User: A glutamate on a loop of the target, a thioredoxin-like protein from Bacillales, faces aromatic, aliphatic and charged side chains of a nanobody binder.

The target sequence is: MEKLESVAQFARLLEENRRFFLLKHSLTCPISQAAFEEYESFANDYGEIDYYYLAVQEARPLSDHIAETFHVKHESPQAILFNQENVAWHASHWKITAETLAKAVESEI

The starting nanobody is: DVQLQASGGGSVQAGGSLRLSCVASQNITGFYLMGWYRQVPGSQRERVALIHADVLLYAGSVEGRFTISRDNAKNSIYLQMNNLKPEDSAVYYCRAKDGNEYWGQGTQVTVSS

Predicted starting complex, target first:
């Protein structure tokens, strides 16, 4: 998994990668820590897609940019699947599980 | 729906300049991605320059020579191409994205040595 810190990194990622996950993670939130662990576990088990995250406290401009650009209400934790430079799926809080991540990536083939 | 019309191509000697224009049929502030791509026959389309929000991205081969810009009032983006080289010869396409993908018709750029 790779950490994103800037809009510039995200813009390049979006242009160069057909499909990837991004997790908005809060460093101070137990729910977000639980979601991060689910996300990391899924990433270890399903390596056919790339996985990224941002820490909201460290990358607030990027977090706000994503919400504004793609019209996805900001939440943390929030997992987003990008496909072909677009948001294909998102989920927040306790809805971020290995099962929901698996269904998201499988339905976007 | 959305139509993109590219223009400004032509023939020029190496070292010369051209300015490409791409006009959208709708307001362009709703596009989160706009840019220029080029294609030589028998090759895949390649990114030349794009705008994502306030971020400008350029192919390494054109950086320092090409400048992408946007004019929201005219619903247009531009590509200023300076110090042109024969390897810049291609059909240039503009592209925009708002959840859907839109391509303009190509405009030919030919650079003679």
């Amino acid at each position: 998994m790779e950490k994103l810190e800037s809009v510039a990194q995200f813009a390049r990622l979006l242009e160069e990668n057909r499909r990837f996950f991004l997790l908005k993670h809060s460093l101070t939130c137990p729910i977000s820590q639980a979601a991060f662990e689910e996300y990391e576990s899924f990433a270890n088990d399903y390596g056919e897609i790339d996985y990224y995250y941002l820490a909201v406290q460290e990358a607030r401009p990027l977090s706000d940019h994503i919400a504004e650009t793609f019209h996805v209400k900001h939440e943390s934790p929030q997992a987003i699947l990008f496909n072909q430079e677009n948001v294909a799926w998102h989920a927040s809080h306790w809805k971020i599980t290995a099962e929901t991540l698996a269904k998201a990536v499988e339905s976007e083939i | 729906d959305v139509q993109l019309q590219a223009s400004g191509g032509g023939s020029v000697q190496a070292g010369g300049s051209l300015r490409l224009s791409c006009v959208a049929s709708q307001n362009i502030t709703g596009f989160y991605l706009m840019g220029w791509y080029r294609q030589v026959p028998g090759s895949q389309r390649e990114r030349v320059a794009l705008i994502h929000a306030d971020v400008l991205l350029y192919a390494g081969s054109v950086e320092g020579r090409f400048t992408i810009s946007r004019d929201n009032a005219k619903n247009s983006i531009y590509l200023q191409m300076n110090n042109l080289k024969p390897e810049d010869s291609a059909v240039y396409y503009c592209r925009a994205k708002d959840g859907n993908e839109y391509w303009g018709q190509g405009t030919q750029v030919t650079v003679s040595s």

What surrounds that glutamate?

Expert: The target's Glu85 shares its loop with Gln84 and adjoins Asn86 on a strand. Helices supply the rest of the site, including Val7, Ala8, Ala11, Arg12, Glu15, His65, Thr69 and Phe70. All structures and outcomes here are model predictions, not experimental findings. Residues are numbered sequentially along each chain, without an antibody scheme. Every substitution is in the binder, and each design is compared with the incumbent, the best so far.

User: In CDR1, Tyr32 rests on the target's Thr69 and Phe70 and hydrogen-bonds to Asn86 and the Glu85 backbone. Leu33 lies against Glu85. Does Tyr32 to Glu with Leu33 to Thr improve binding?

Expert: No, predicted binding drops sharply, and no reliable pose emerges. Losing nonpolar surface while adding negative charge near Glu85 may be responsible.

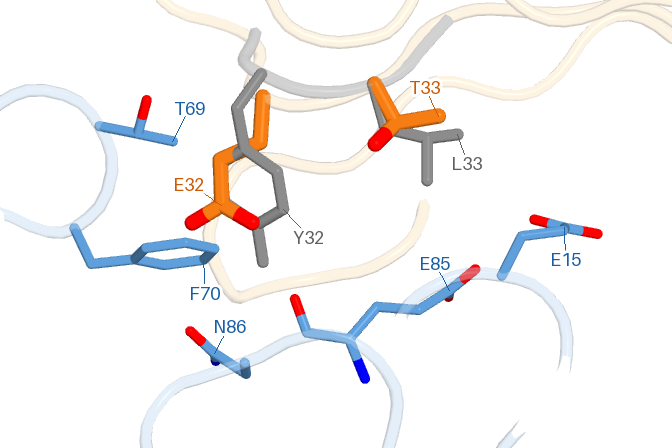
Tyr32 to Glu and Leu33 to Thr, overlaid on the incumbent's pose near Glu15, Phe70 and Glu85, with old side chains gray, new ones orange and target residues blue. Here and below, any dashes link polar atoms that lie close in one sampled model; the description keeps to bonds found in a majority of the models.

User: What would you expect from Tyr32 to Lys with Leu50 to Gln? Leu50, in CDR2, leans on the target's Glu15.

Expert: Expect much weaker binding, with no dependable placement. Lysine complements the nearby charge but lacks a flat ring to lay against Phe70. Either substitution could contribute.

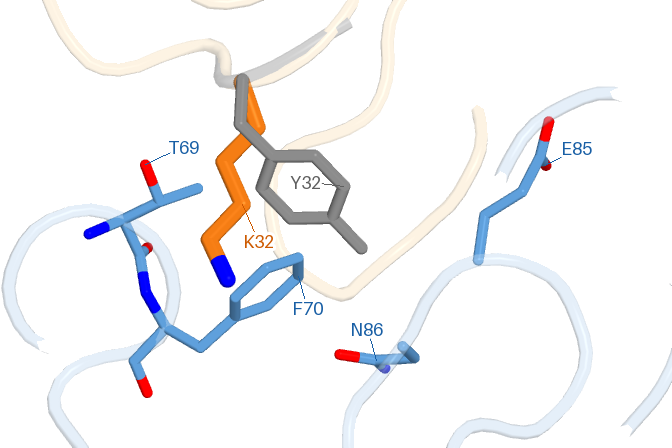
Tyr32 to Lys, overlaid on the incumbent's pose beside the target's Thr69, Phe70, Glu85 and Asn86.

User: Evaluate Leu56 to Ile with Lys97 to Arg: better, worse or equivalent? Leu56 has no lasting target contact, while Lys97, in CDR3, lies along Glu85 and hydrogen-bonds to the Gln84 backbone.

Expert: A far worse binder in the prediction, with an uncertain pose. Lys97's place at the interface makes it the likelier cause, but this pair cannot settle that.

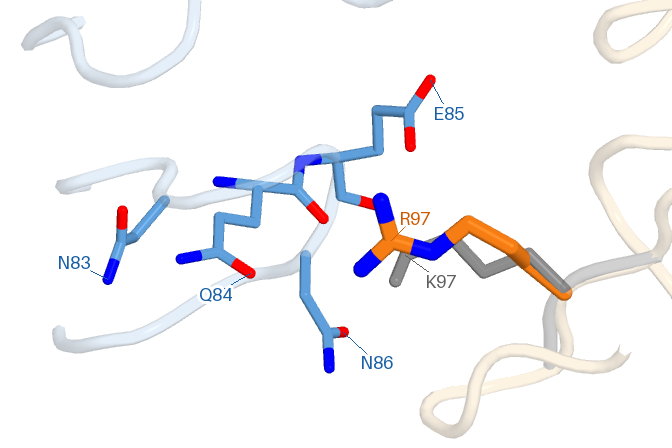
Lys97 to Arg, overlaid on the incumbent's pose beside the target's Gln84, Glu85 and Asn86.

User: Does Tyr32 to Arg alone, replacing the ring against the target's Thr69 and Phe70, retain less affinity than the incumbent?

Expert: Yes, far less is predicted, and the binder finds no convincing position. Arginine can donate hydrogen bonds, but it probably cannot reproduce tyrosine's combination of rigid packing and a well-placed hydroxyl.

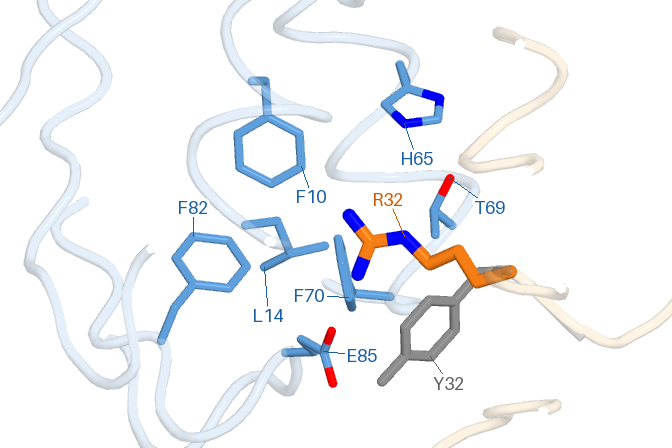
Tyr32 to Arg, overlaid on the incumbent's pose among the target's Phe10, Thr69, Phe70 and Glu85.

User: Does Tyr32 to Gln with Leu50 to Tyr help? This alters the contacts with the target's Phe70 and Glu15 together.

Expert: No, modelled binding falls steeply, leaving no trustworthy pose. Glutamine offers polarity without a ring, and tyrosine may crowd position 50.

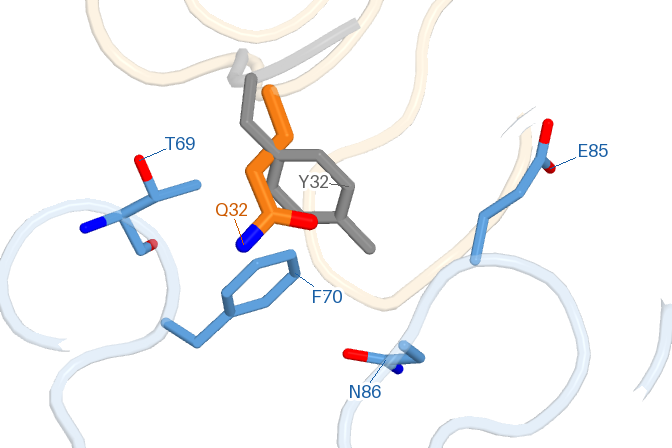
Tyr32 to Gln, overlaid on the incumbent's pose near the target's Thr69, Phe70, Glu85 and Asn86.

User: And what would you expect at those same contacts from Tyr32 to Leu with Leu50 to Tyr?

Expert: Expect much weaker binding, again without a settled pose. Leucine is hydrophobic, but its side chain cannot hydrogen-bond to the target. Tyr50 appears in both designs, so its share is unknown.

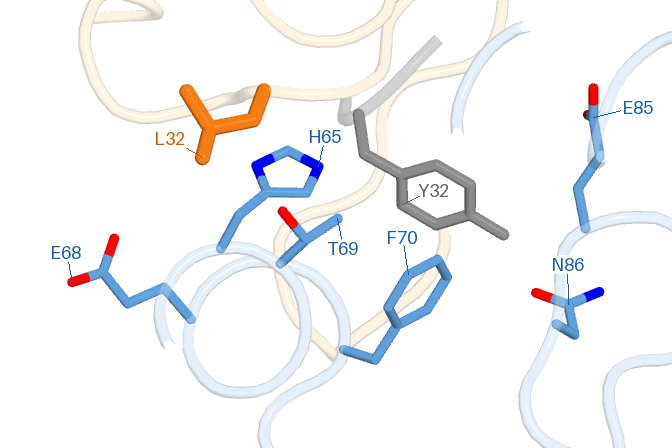
Tyr32 to Leu near the target's Thr69, Phe70, Glu85 and Asn86.

User: Evaluate Leu50 to Asn with Ala53 to Ser. Leu50 meets the target's Glu15, and Ala53 only grazes His65.

Expert: A far worse predicted binder, which the model cannot place reliably. Both substitutions make CDR2 more polar, but the old contacts do not reveal which matters.

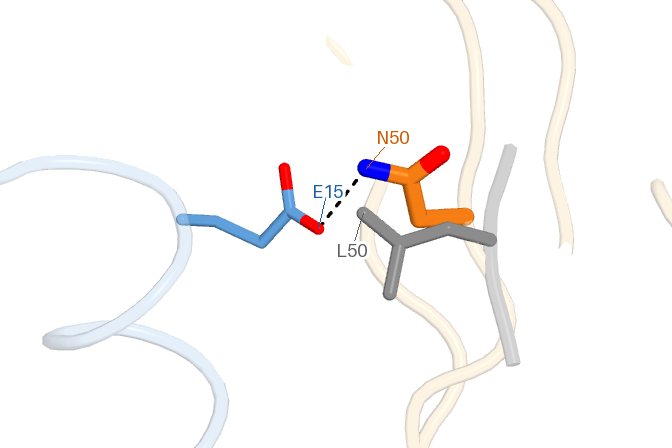
Leu50 to Asn beside the target's Glu15.

User: Does Lys97 to Arg by itself, at the contact with the target's Gln84 and Glu85, retain less affinity?

Expert: Yes, computed affinity is much lower and the pose is unresolved. This substitution is enough to account for the earlier loss alongside Leu56 to Ile. The charge is unchanged, so arginine's broader tip may fit the loop poorly.

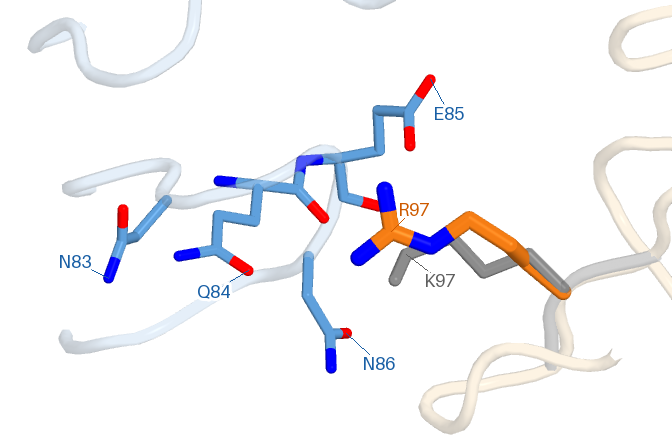
Lys97 to Arg, overlaid on the incumbent's pose next to the target's Gln84, Glu85 and Asn86.

User: Leu57, in CDR2, sits against the target's Ala11 and Arg12. Does Leu57 to Phe strengthen binding?

Expert: No, it is predicted to bind far worse, with no credible pose. A rigid ring may be too bulky against this helix face.

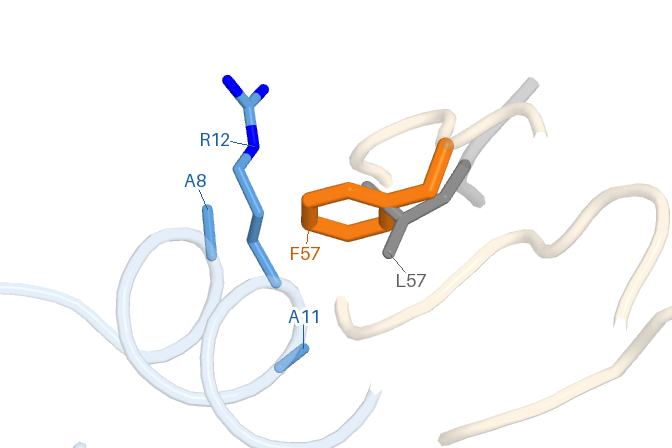
Leu57 to Phe by the target's Ala8, Ala11 and Arg12.

User: What would you expect from Leu50 to Val, shortening the side chain that touches the target's Glu15?

Expert: Expect weaker binding, though the drop is less severe than the earlier ones. The pose is uncertain. Valine branches next to the backbone, which might suit this position poorly.

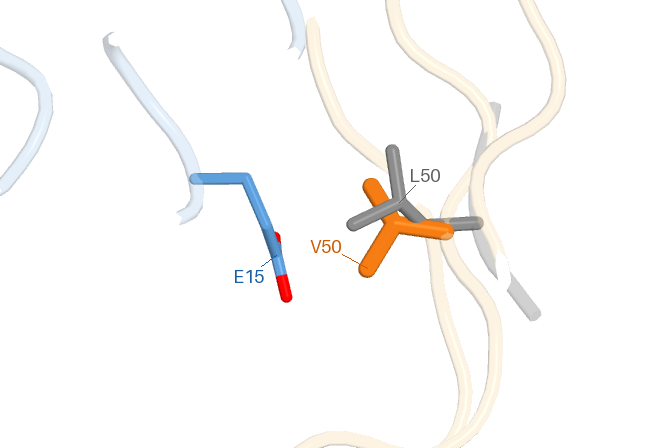
Leu50 to Val beside the target's Glu15.

User: Evaluate Leu33 to Ile, where the leucine lies against the target's Glu85.

Expert: A better binder by prediction, and the new incumbent. Ile33 keeps the Glu85 contact, and the binder's His52 now reaches the target's Phe10. The different branching may seat the neighboring loops more snugly.

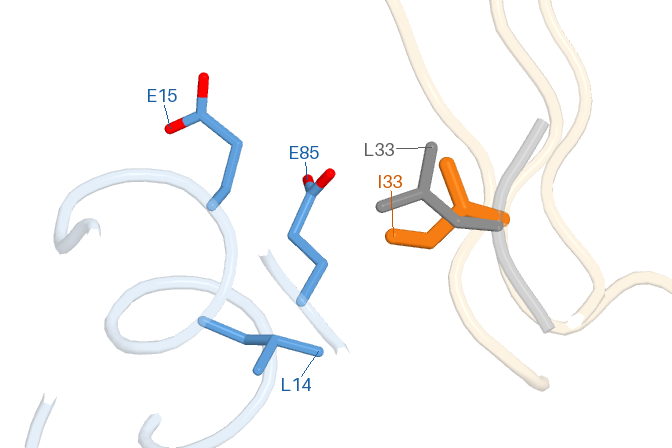
Leu33 to Ile among the target's Leu14, Glu15 and Glu85.

User: In CDR3, Gly99's backbone hydrogen-bonds to the target's Asn86, and Glu101 sits near the like-charged Glu85. Does Gly99 to Pro with Glu101 to Asp retain less affinity than the Ile33 incumbent?

Expert: No, it is predicted to hold more, and both substitutions carry forward. Pro99 keeps the backbone bond, Asp101 remains near Glu85, and the binder's Lys97 gains a hydrogen bond to Asn86. Proline may stiffen the loop in a useful shape, though neither substitution is tested alone.

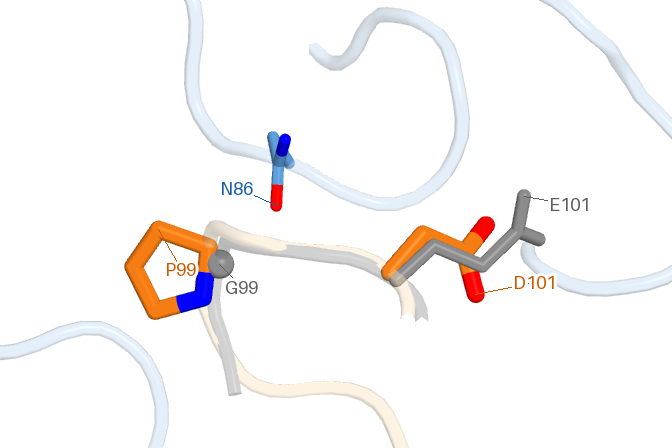
Gly99 to Pro and Glu101 to Asp, with the target's Asn86.

User: Does Met34 to Leu with Leu50 to Asn improve binding? Met34 makes no persistent target contact, and Leu50 still rests on Glu15.

Expert: Yes, predicted binding rises, making this the incumbent. Leu34 stays off the target, Asn50 only brushes Glu15, and the binder's His52 now packs against His65. The contacts do not clearly explain the gain. Asn50 fared badly alongside Ser53 in the starting binder, so either that serine was responsible or the surrounding sequence matters.

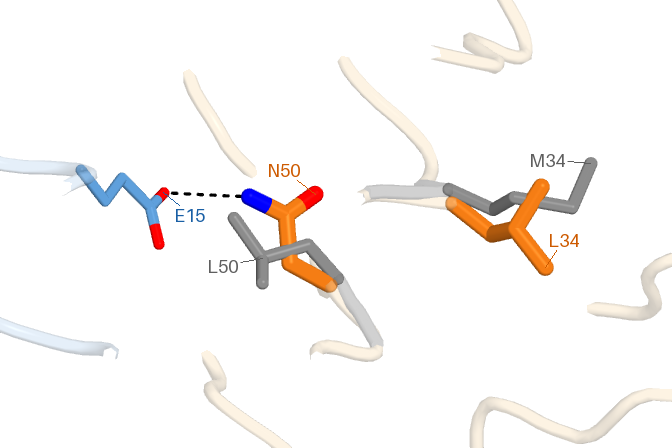
Leu50 to Asn and Met34 to Leu, with the target's Glu15.

User: What would you expect from Asn50 to His, given how lightly the asparagine touches the target's Glu15?

Expert: Expect weaker binding. His50 restores packing against Glu15, so more contact there is not automatically useful. The ring may be a poorer fit than the compact amide.

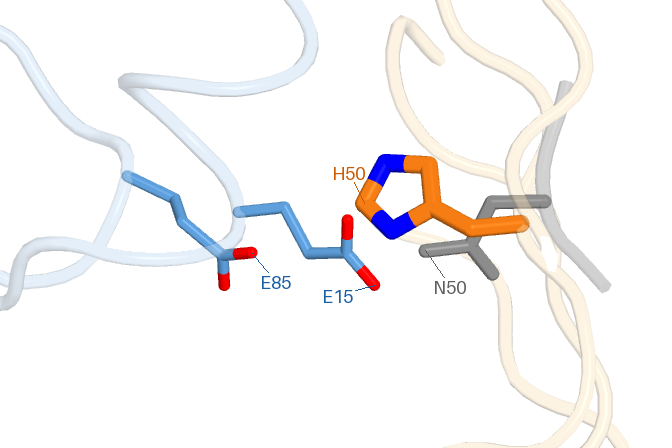
Asn50 to His with the target's Glu15 and Glu85.

User: Evaluate Ile33 to Val with Val55 to Ser. Ile33 touches the target's Glu85, and Val55, in CDR2, covers Val7, Ala8 and Ala11.

Expert: A far worse binder in the model, without a reliable pose. Both substitutions remove nonpolar surface, and serine seems ill suited to that hydrophobic patch, but their effects cannot be separated.

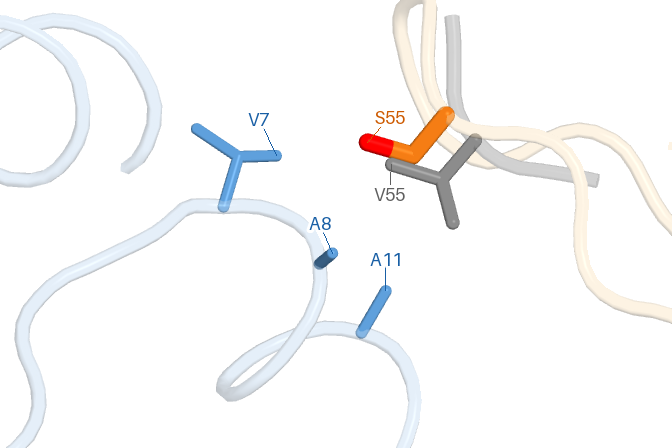
Val55 to Ser facing the target's Val7, Ala8 and Ala11.

User: Does Tyr32 to Val with Arg95 to His retain less affinity? Tyr32 spans the target's Phe70 and Asn86, and Arg95, in CDR3, forms a salt bridge with Glu85.

Expert: Yes, much less is predicted, and no firm pose appears. Valine lacks tyrosine's reach, while the shorter, mostly neutral histidine is unlikely to preserve the salt bridge.

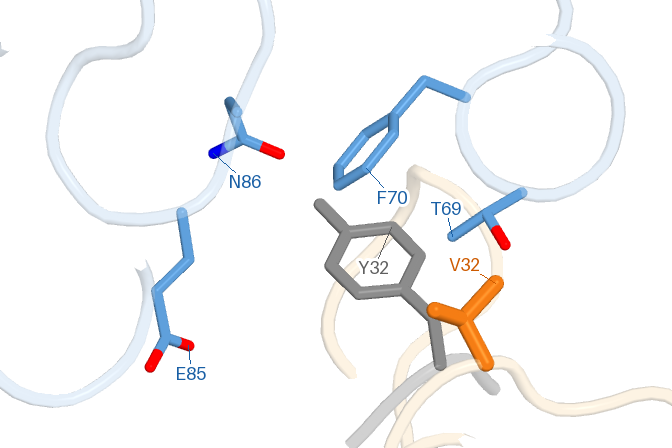
Tyr32 to Val near the target's Thr69, Phe70, Glu85 and Asn86.

User: Both Tyr32 and the Pro99 backbone hydrogen-bond to the target's Asn86. Does Tyr32 to Thr with Pro99 to Gln help?

Expert: No, computed binding is far poorer and the placement is doubtful. Threonine's hydroxyl probably falls short of tyrosine's partners, and glutamine may loosen CDR3.

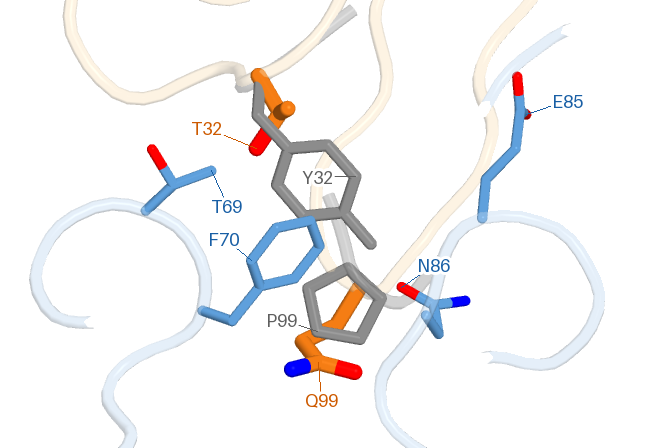
Tyr32 to Thr and Pro99 to Gln around the target's Thr69, Phe70, Glu85 and Asn86.

User: What would you expect from Tyr32 to Arg with Asn50 to Asp, changing the ring on the target's Phe70 and the amide near Glu15?

Expert: Expect much weaker binding, with no clear pose. Arg32 was already costly alone, and Asp50 may add repulsion from Glu15.

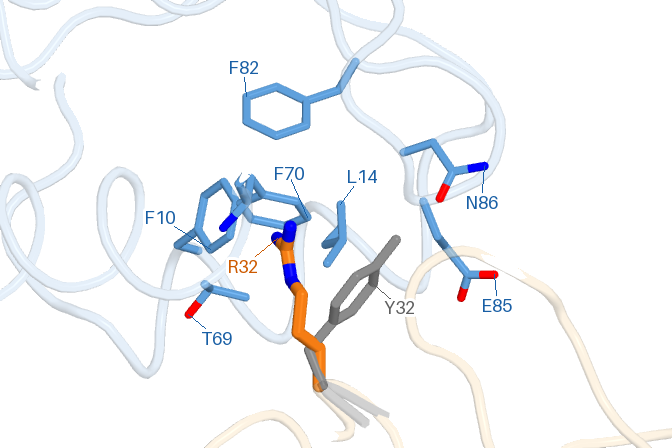
Tyr32 to Arg, overlaid on the incumbent's pose among the target's Thr69, Phe70, Glu85 and Asn86.

User: Evaluate His52 to Tyr with Pro99 to Arg. His52, in CDR2, touches the target's Ala11 and His65 and hydrogen-bonds to the latter, while Pro99's backbone bonds to Asn86.

Expert: A worse predicted binder. Tyr52 keeps those contacts and extends to the target's Val7, Phe10 and Leu14, and Arg99 keeps the backbone bond. The contacts do not explain the loss, which could reflect crowding at position 52 or a more flexible CDR3.

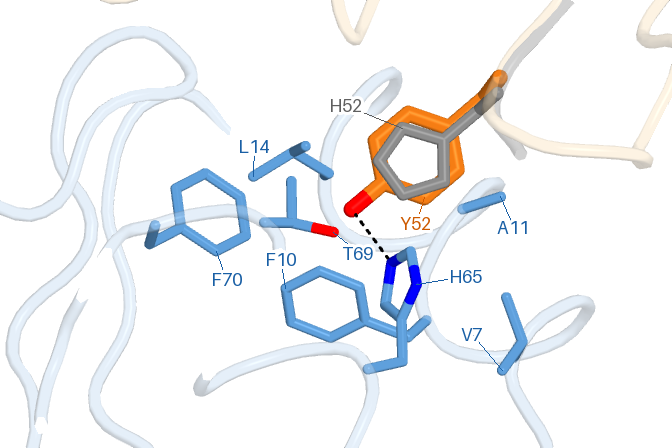
His52 to Tyr among the target's Val7, Phe10, Ala11, Leu14 and His65.

User: Which design is best overall?

Expert: The incumbent carrying Leu33 to Ile, Met34 to Leu, Leu50 to Asn, Gly99 to Pro and Glu101 to Asp. It is predicted to bind far better than the starting nanobody, with moderate confidence in the interface.

Its sequence is: DVQLQASGGGSVQAGGSLRLSCVASQNITGFYILGWYRQVPGSQRERVANIHADVLLYAGSVEGRFTISRDNAKNSIYLQMNNLKPEDSAVYYCRAKDPNDYWGQGTQVTVSS

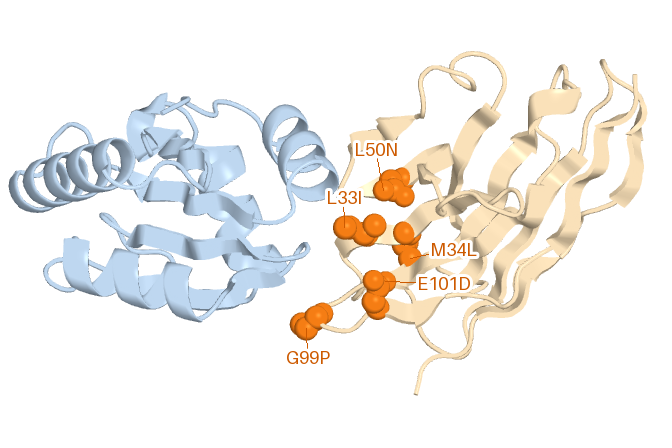
The whole final complex, with the target pale blue, the binder pale orange and side chains that differ from the start as orange spheres.

User: What does this target want from a binder?

Expert: The predictions favor tyrosine at binder position 32, where it links the target's Thr69 and Phe70 to Glu85 and Asn86. Every design replacing it fares far worse, although only arginine is tested alone and no other aromatic is tried. Around the target's Glu85, they favor isoleucine at 33, the Arg95 salt bridge and lysine at 97, with Pro99 and Asp101 supported as a pair.

On the helical side, the favored binder puts compact hydrophobic Val55 and Leu57 against the target's Ala11 and its neighbors, His52 against His65, and framework Arg47 in a salt bridge with Glu15. Small, neutral Asn50 is favored in combination with Leu34.

The predictions argue against arginine at 32 or 97, phenylalanine at 57, and valine or histidine at 50. Here, neither keeping a charge nor adding contacts ensures better predicted binding, and side-chain shape appears to count for more.